# Mutating a minibinder against bacterial MsrA

The target is bacterial peptide methionine sulfoxide reductase MsrA, an enzyme that repairs oxidized methionine.

Target sequence: MTKENSSQTIYFAAGCFWGVEEYFRRVHGVIESSSGYMGGHTENPNYIAVVDGETGHAETVRVVYDSNKVEFKELLARFFSIHDPTSLNRQGNDIGTQYRSAVFYTKEGQKKEIYAMIEHLTKIQKYYDPILTEVLEAKVFYPAEEYHQRYIERRPFAYCHVNLKDAIEPVDERFFA

Starting binder, 63 residues: MKNFSEEEIEEFLEEFSEKAKEKLPSKKAEKVLKVARKMIKNYGLDKEDAKEFFSHLIEDAKR

Predicted complex (target, then binder):
């Protein structure tokens, strides 16, 4: 029980969830990576409603990880490393509130670590503009339609804004204080 | 690669629109077409990917 309680969950919104899902699926210590919608004001959204832009939901990846195999701060560093957290309601050419940067925490310890890393990255001037990542308590996660799950695994040449090769490489030590 | 030209995008969307209207109420068909246009422009889908992806959009919209 206590040893097996190492399974923890975090929710990351870093742009199109196809690439983000596949990135975290490849990270050592990640048990599950799945795509969905989170952070908006409507219930039971579908893809069309979210992309239309009126739900307030972000495309979000649910990451379940083994804390004995990967630390939360590594996952958090990877989250910041794969996207532009200073971009307001867009990620590259993906424009819309569904592509915003957000982290939805499931534990107070995660919340503390998120703010600590944001403060550190700001202090070392990792980014020219302020970090705009929303930091929110996780509420309801709405799984995306089955067709979206493991999209890159089934279609490896599909659109992907994330460098997937980096998932098996060490994270840049500068992310850590 | 099998990327869309601007003329091909409009031709594809017109054909897709007709298929959506056959299978969905008018309001849902219009919303699906709006989303499809955004996706082609933003993701640069090739023709094969677009056909498969948009068939899923129609099926999802039936719910």

The target site combines aromatic residues (W18, Y47, Y99, Y147, H148, Y159), a small aliphatic patch (I48, V51) and charged residues (D52, D94, E145, R155). The binder meets it with helix 2, through K34, V35, M39 and Y43, and helix 3, through D49, E52, F53, H56, L57 and D60.

All structures and binding effects here are computed, not measured. Each variant is made from, and compared with, the current lead, meaning the best design so far.

## K38->R, F53->Y and A61->R

Q: True or false: with K38->R, F53->Y and A61->R, the binder is predicted to bind less well than the starting design.

A: True, by a wide margin. Binder F53 originally sits against target W18, Y47, Y147 and H148, while binder K38 and A61 graze the aliphatic patch. The variant cannot be placed reliably, so contacts cannot identify the cause.

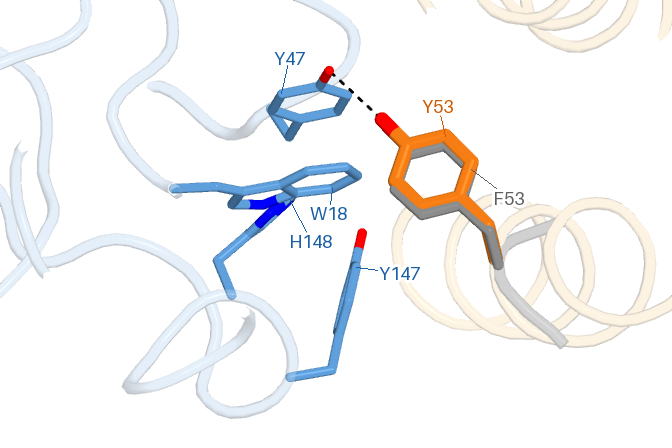
F53->Y beside target W18, Y47, Y147 and H148, with the old side chain gray, the new one orange and target residues blue. Only one of the repeated predictions is pictured each time, with dashes for its possible hydrogen bonds; a bond that most other predictions lack is treated as absent in the text.

## E52->D and F53->Y

Q: E52->D with F53->Y: keep or toss?

A: Toss; predicted binding worsens. The shorter aspartate loses the glutamate's salt bridge to target R155 and its contact with Y147. The new tyrosine hydrogen-bonds to target H148 but leaves W18 and Y47. Either mutation could be responsible.

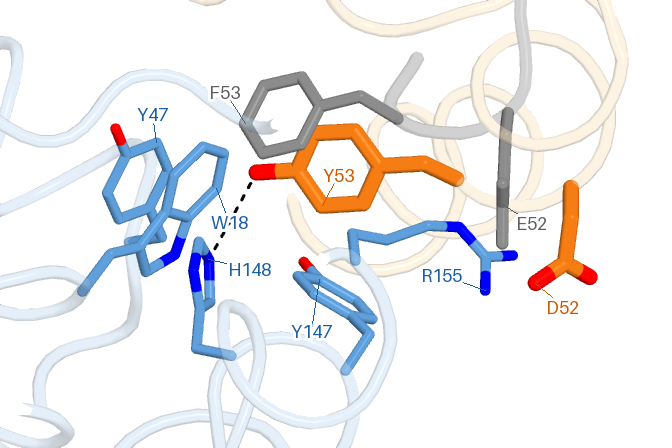
F53->Y and E52->D with target W18, Y47, Y147, H148 and R155.

## Y43->Q and H56->N

Q: Good or bad for modelled binding: Y43->Q with H56->N?

A: Neither, so the current lead stays. Glutamine only brushes target C16, W18 and Y159, where tyrosine packed, and loses the hydrogen bond to Y99. Asparagine preserves contact with target Y147. The ring at binder position 43 seems dispensable, unless the mutations offset each other.

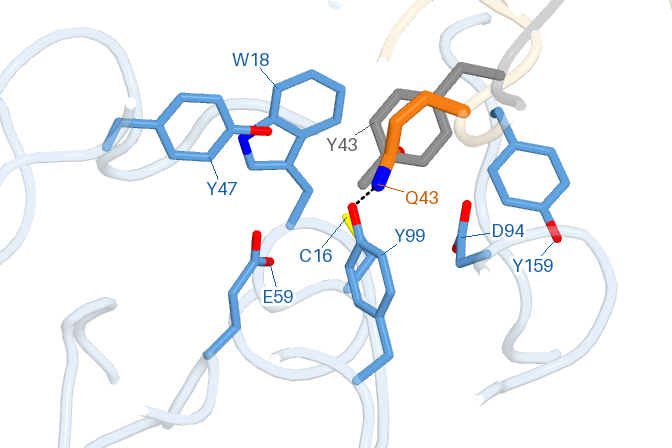
Y43->Q with target C16, W18, D94, Y99 and Y159.

## K31->S and F53->V

Q: True or false: K31->S with F53->V weakens predicted binding.

A: False; it is about the same, and neither mutation is adopted. Valine trades phenylalanine's aromatic neighbours for target Y151, and binder Y43 loses its bond to target Y99. Serine gains a hydrogen bond to target D52, which may compensate.

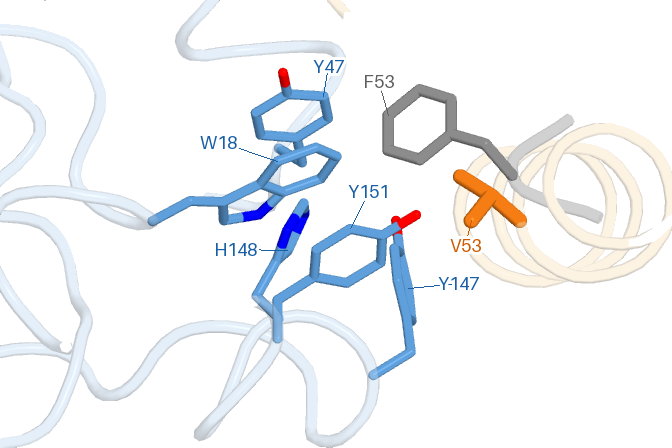
F53->V with target W18, Y47, Y147, H148 and Y151.

## Y43->K

Q: Y43->K: keep or toss?

A: Keep; predicted binding improves, making this the current lead. On helix 2, lysine retains tyrosine's contact with target W18 and hydrogen bond to Y99. Binder K38 and N42 gain hydrogen bonds to the target backbone at D52 and I95, respectively. A flexible, positive side chain plausibly suits this aromatic area near the target's acidic D94.

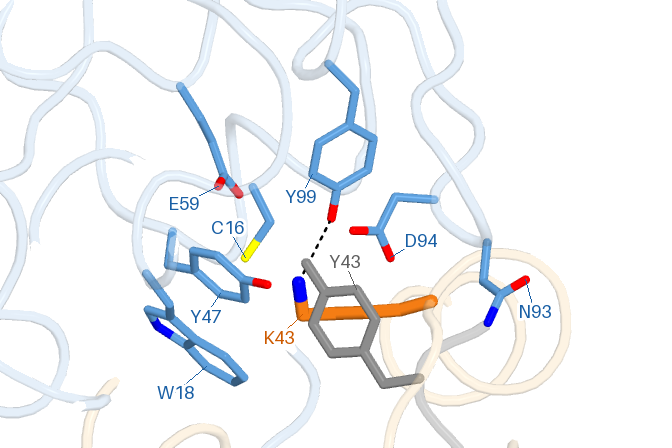
Y43->K with target C16, W18, N93, D94 and Y99.

## V35->Y

Q: Good or bad for predicted binding: V35->Y?

A: Very bad. Valine on helix 2 rests against target I48 and V51, whereas tyrosine keeps only V51. The hydrogen bonds just gained by binder K38 and N42 also vanish, suggesting that the bulky ring disturbs how the helix sits.

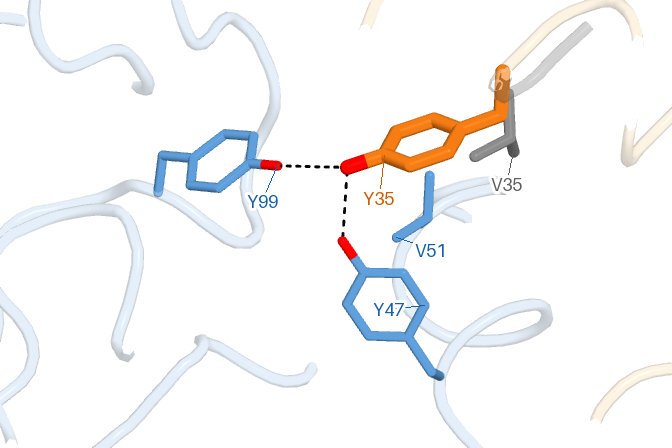
V35->Y near target Y47, V51 and Y99, with the old binder laid onto the new pose.

## K43->S, L45->M and E52->R

Q: True or false: with K43->S, L45->M and E52->R, expected binding falls below the current lead's.

A: True. The binder shifts, with serine exchanging lysine's contacts at target W18 and Y99 for a backbone hydrogen bond to Y159. In the binder's loop, methionine only skims target W18, where leucine packed. Arginine replaces a salt bridge to target R155 with a like-charge encounter. Any of these could contribute.

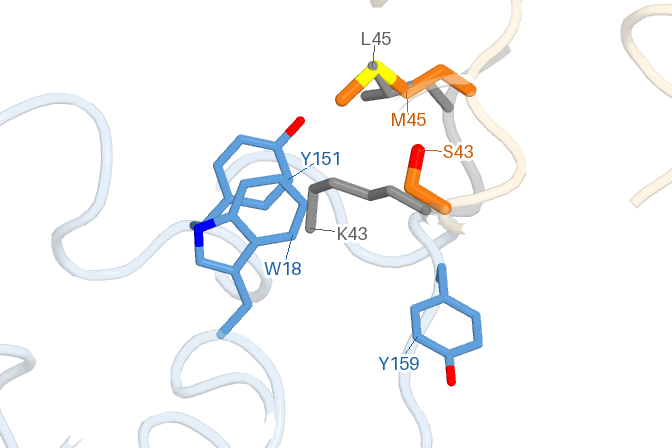
K43->S and L45->M near target W18, Y151 and Y159, with the old binder laid onto the new pose.

## N42->S and D60->A

Q: N42->S with D60->A: keep or toss?

A: Keep; computed binding improves, and both join the current lead. Binder position 42 swaps its backbone hydrogen bond with target I95 for one with N93. Alanine gives up a hydrogen bond to target Y147 but removes a negative charge beside E145, while binder H56 gains a bond to target H148. Relief of repulsion is plausible, though neither mutation is isolated.

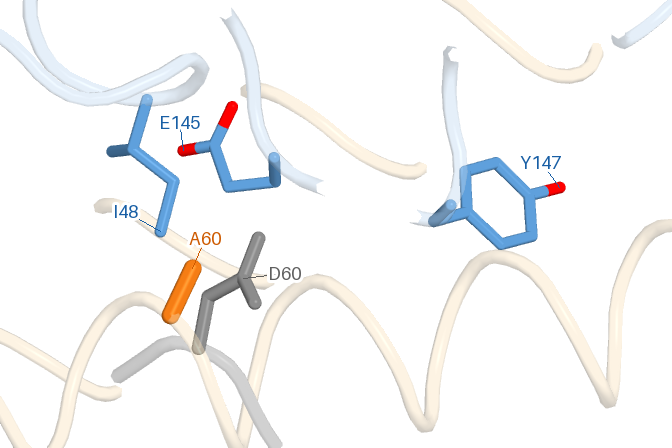
D60->A with target I48, E145 and Y147.

## V35->T and D49->L

Q: Good or bad for modelled binding: V35->T with D49->L?

A: Bad. Of valine's contacts with target Y47, I48 and V51, threonine holds only V51. Leucine lies against target R155 but cannot form aspartate's salt bridge. Either loss might explain the decline.

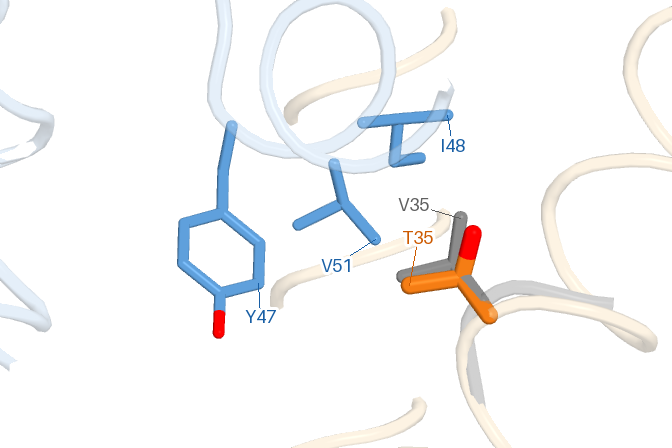
V35->T with target Y47, I48 and V51.

## A61->K

Q: True or false: A61->K lowers predicted affinity.

A: True, and greatly. Near the end of helix 3, alanine hardly reaches target I48, while lysine presses against it. The contacts alone do not explain so large a drop, though a long, charged side chain may fit poorly beside this hydrophobic residue.

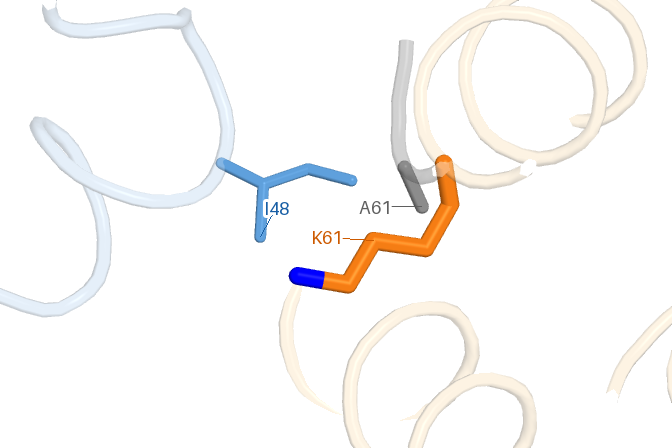
A61->K with target I48.

## F53->L and A61->S

Q: F53->L with A61->S: keep or toss?

A: Toss; expected binding worsens. Leucine keeps target Y147 but loses Y47, and binder H56 lets go of target H148. Serine, like alanine, only grazes target I48. The contacts point toward the missing ring, but serine may share the cost.

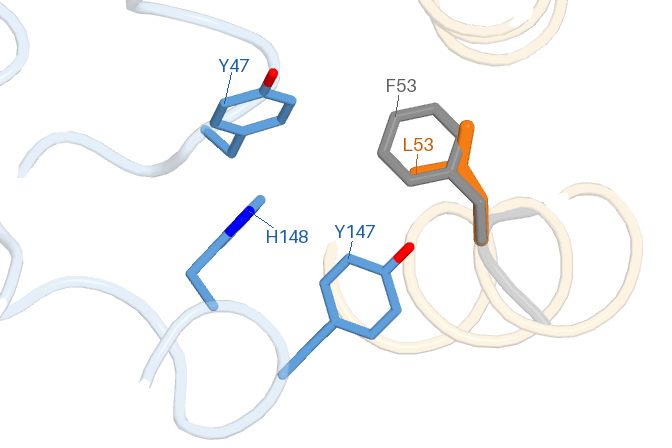
F53->L with target Y47, Y147 and H148.

## V35->T, L45->M and H56->N

Q: Good or bad for predicted binding: V35->T, L45->M and H56->N?

A: Good; all three enter the current lead. Threonine holds target Y47 and V51 but loses I48, methionine loosens contact with target W18, and asparagine keeps target Y147 while dropping E145 and H148. These thinner contacts do not explain the gain. Each mutation has appeared in a variant that brought no improvement, so the accompanying residues seem to matter.

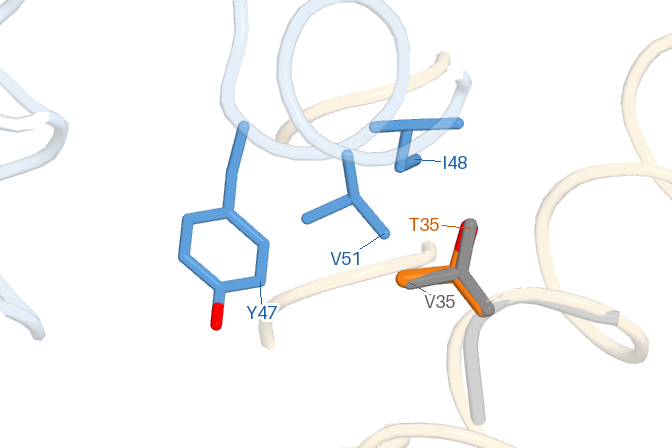
V35->T with target Y47, I48 and V51.

## T35->F

Q: True or false: with T35->F, the binder is expected to bind less well than the current lead.

A: True, far less well. Phenylalanine still meets target Y47 and V51, but binder M39 loses both, and binder K34 loses its salt bridge to target D52. As with tyrosine here, a large ring appears to displace its neighbours.

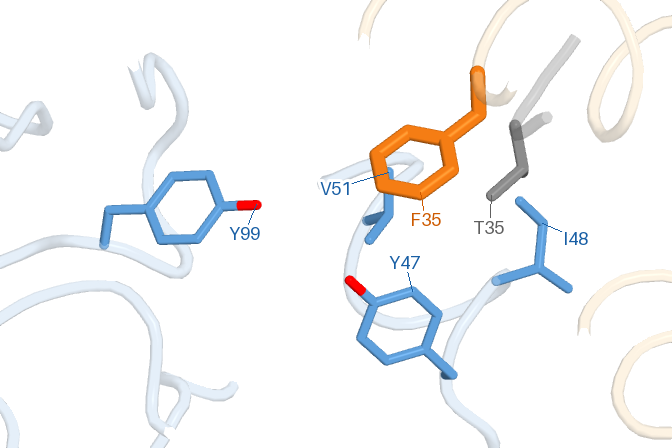
T35->F with target Y47, I48, V51 and Y99.

## K38->Y, E52->W and N56->W

Q: K38->Y, E52->W and N56->W: keep or toss?

A: Toss; predicted binding worsens sharply. In the current lead, K38 bonds to the backbone of target I95, E52 pairs with target R155, and N56 touches target Y147. The variant has no dependable modelled arrangement, so crowding and lost charges remain only possible causes.

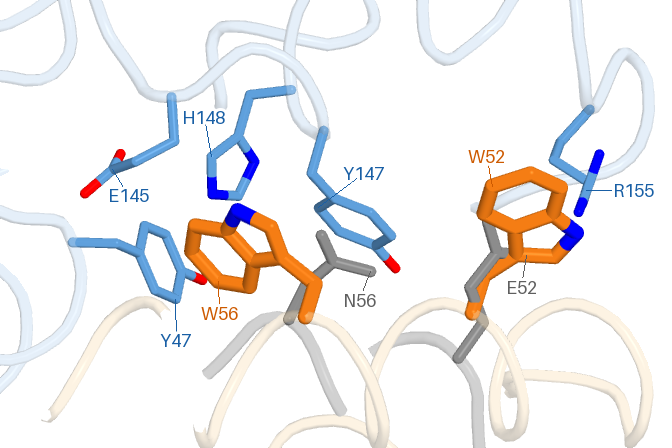
N56->W and E52->W with target Y47, E145, Y147, H148 and R155.

## I58->V

Q: Good or bad for computed binding: I58->V?

A: Neither, and the current lead keeps isoleucine. Neither side chain makes lasting contact with the target from this helix 3 position, which probably explains why trimming it matters little.

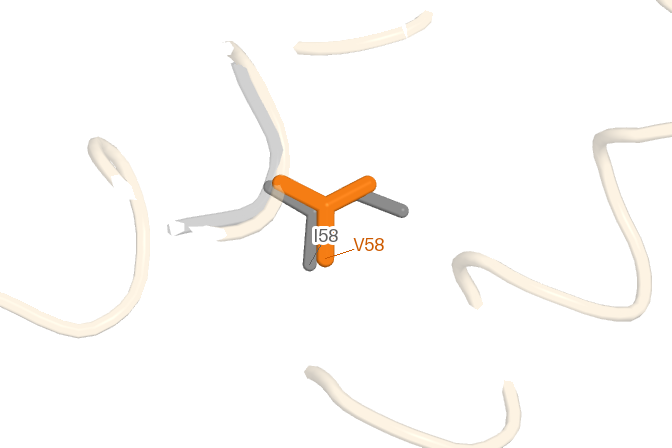
I58->V, with no target residue close enough to be drawn.

## F53->Y

Q: True or false: F53->Y alone weakens predicted binding.

A: True. Tyrosine keeps target Y47 and Y147, adds W18 and hydrogen-bonds to Y47. However, binder T35 and M39 lose target Y47, and binder K43 loses its bond to target Y99. Accommodating the hydroxyl seems to cost more along helix 2 than it earns locally.

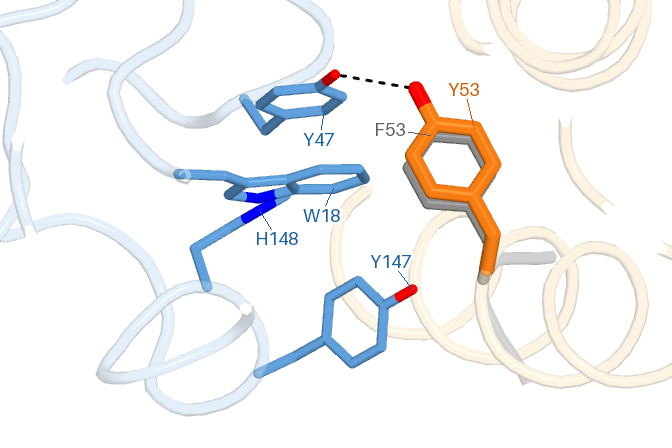
F53->Y with target W18, Y47, Y147 and H148.

## D49->L and A60->D

Q: D49->L with A60->D: keep or toss?

A: Toss; modelled binding worsens. Leucine again forfeits the salt bridge to target R155. Aspartate gains a hydrogen bond to target Y147, but loses alanine's backbone bond to target N46 and returns negative charge beside E145. Both charge changes look unfavorable.

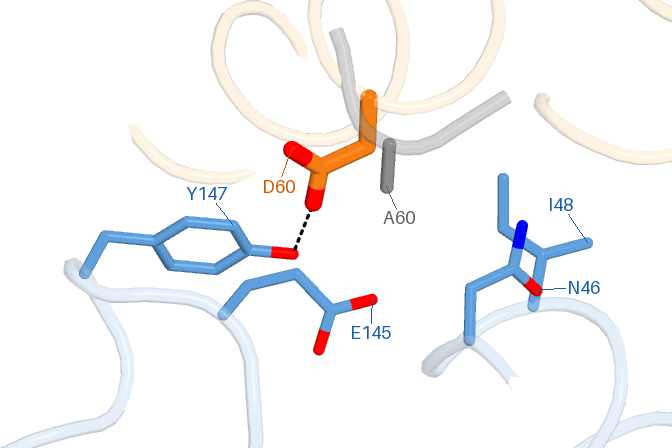
A60->D with target N46, I48, E145 and Y147.

## E18->K and A60->D

Q: Good or bad for predicted binding: E18->K with A60->D?

A: Bad. Binder position 18, on helix 1, has no persistent target contact before or after. Aspartate again sits near target E145, and binder E52 loses contact with target Y147. That makes A60->D the likelier cause, although E18->K could act indirectly.

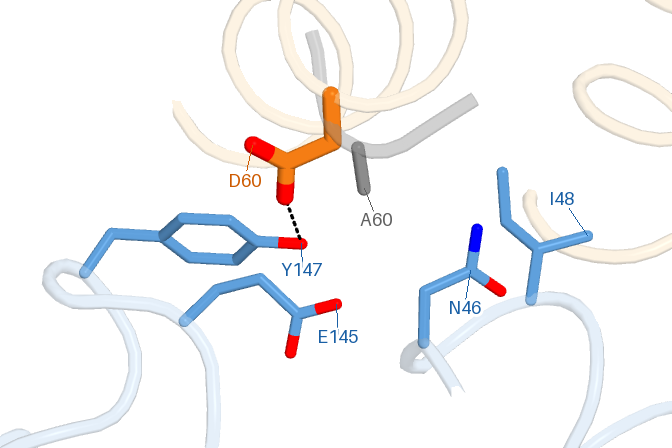
A60->D with target N46, I48, E145 and Y147.

## What this target wants from a binder

The best design carries V35->T, N42->S, Y43->K, L45->M, H56->N and D60->A. It is predicted to bind far better than the start, with a confidently modelled interface.

Final sequence: MKNFSEEEIEEFLEEFSEKAKEKLPSKKAEKVLKTARKMIKSKGMDKEDAKEFFSNLIEAAKR

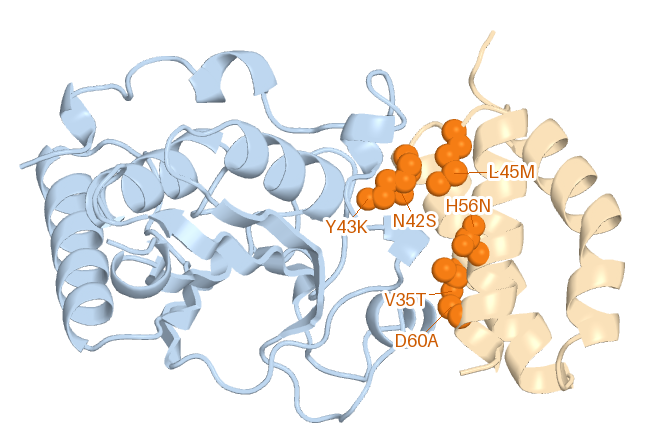
The final complex, with the target pale blue, the binder pale orange and side chains that differ from the start as orange spheres.

On binder helix 2, the predictions favor lysine at 43, the only improvement traced to a single mutation. In the final model it lies against target W18 and Y159, hydrogen-bonds to Y99 and pairs with D94. Binder position 35 suits compact threonine or valine, apparently leaving room for M39 to reach target Y47 and V51, and for K34 to pair with target D52. Binder K38 and S42 add hydrogen bonds to the target loop at I95 and N93.

On helix 3, they favor phenylalanine at 53 against target Y47 and Y147, and acids at 49 and 52 facing target R155. Binder L57 covers target Y47 and I48, and asparagine suffices at binder position 56. Alanine suits positions 60 and 61. Several of these preferences rest on combined mutations and are less certain.

The predictions argue against aromatic rings at binder position 35, tyrosine at 53, an acid at 60, long positive side chains at 61, and breaking the salt bridges to target R155. A new contact is best judged together with what its neighbours lose.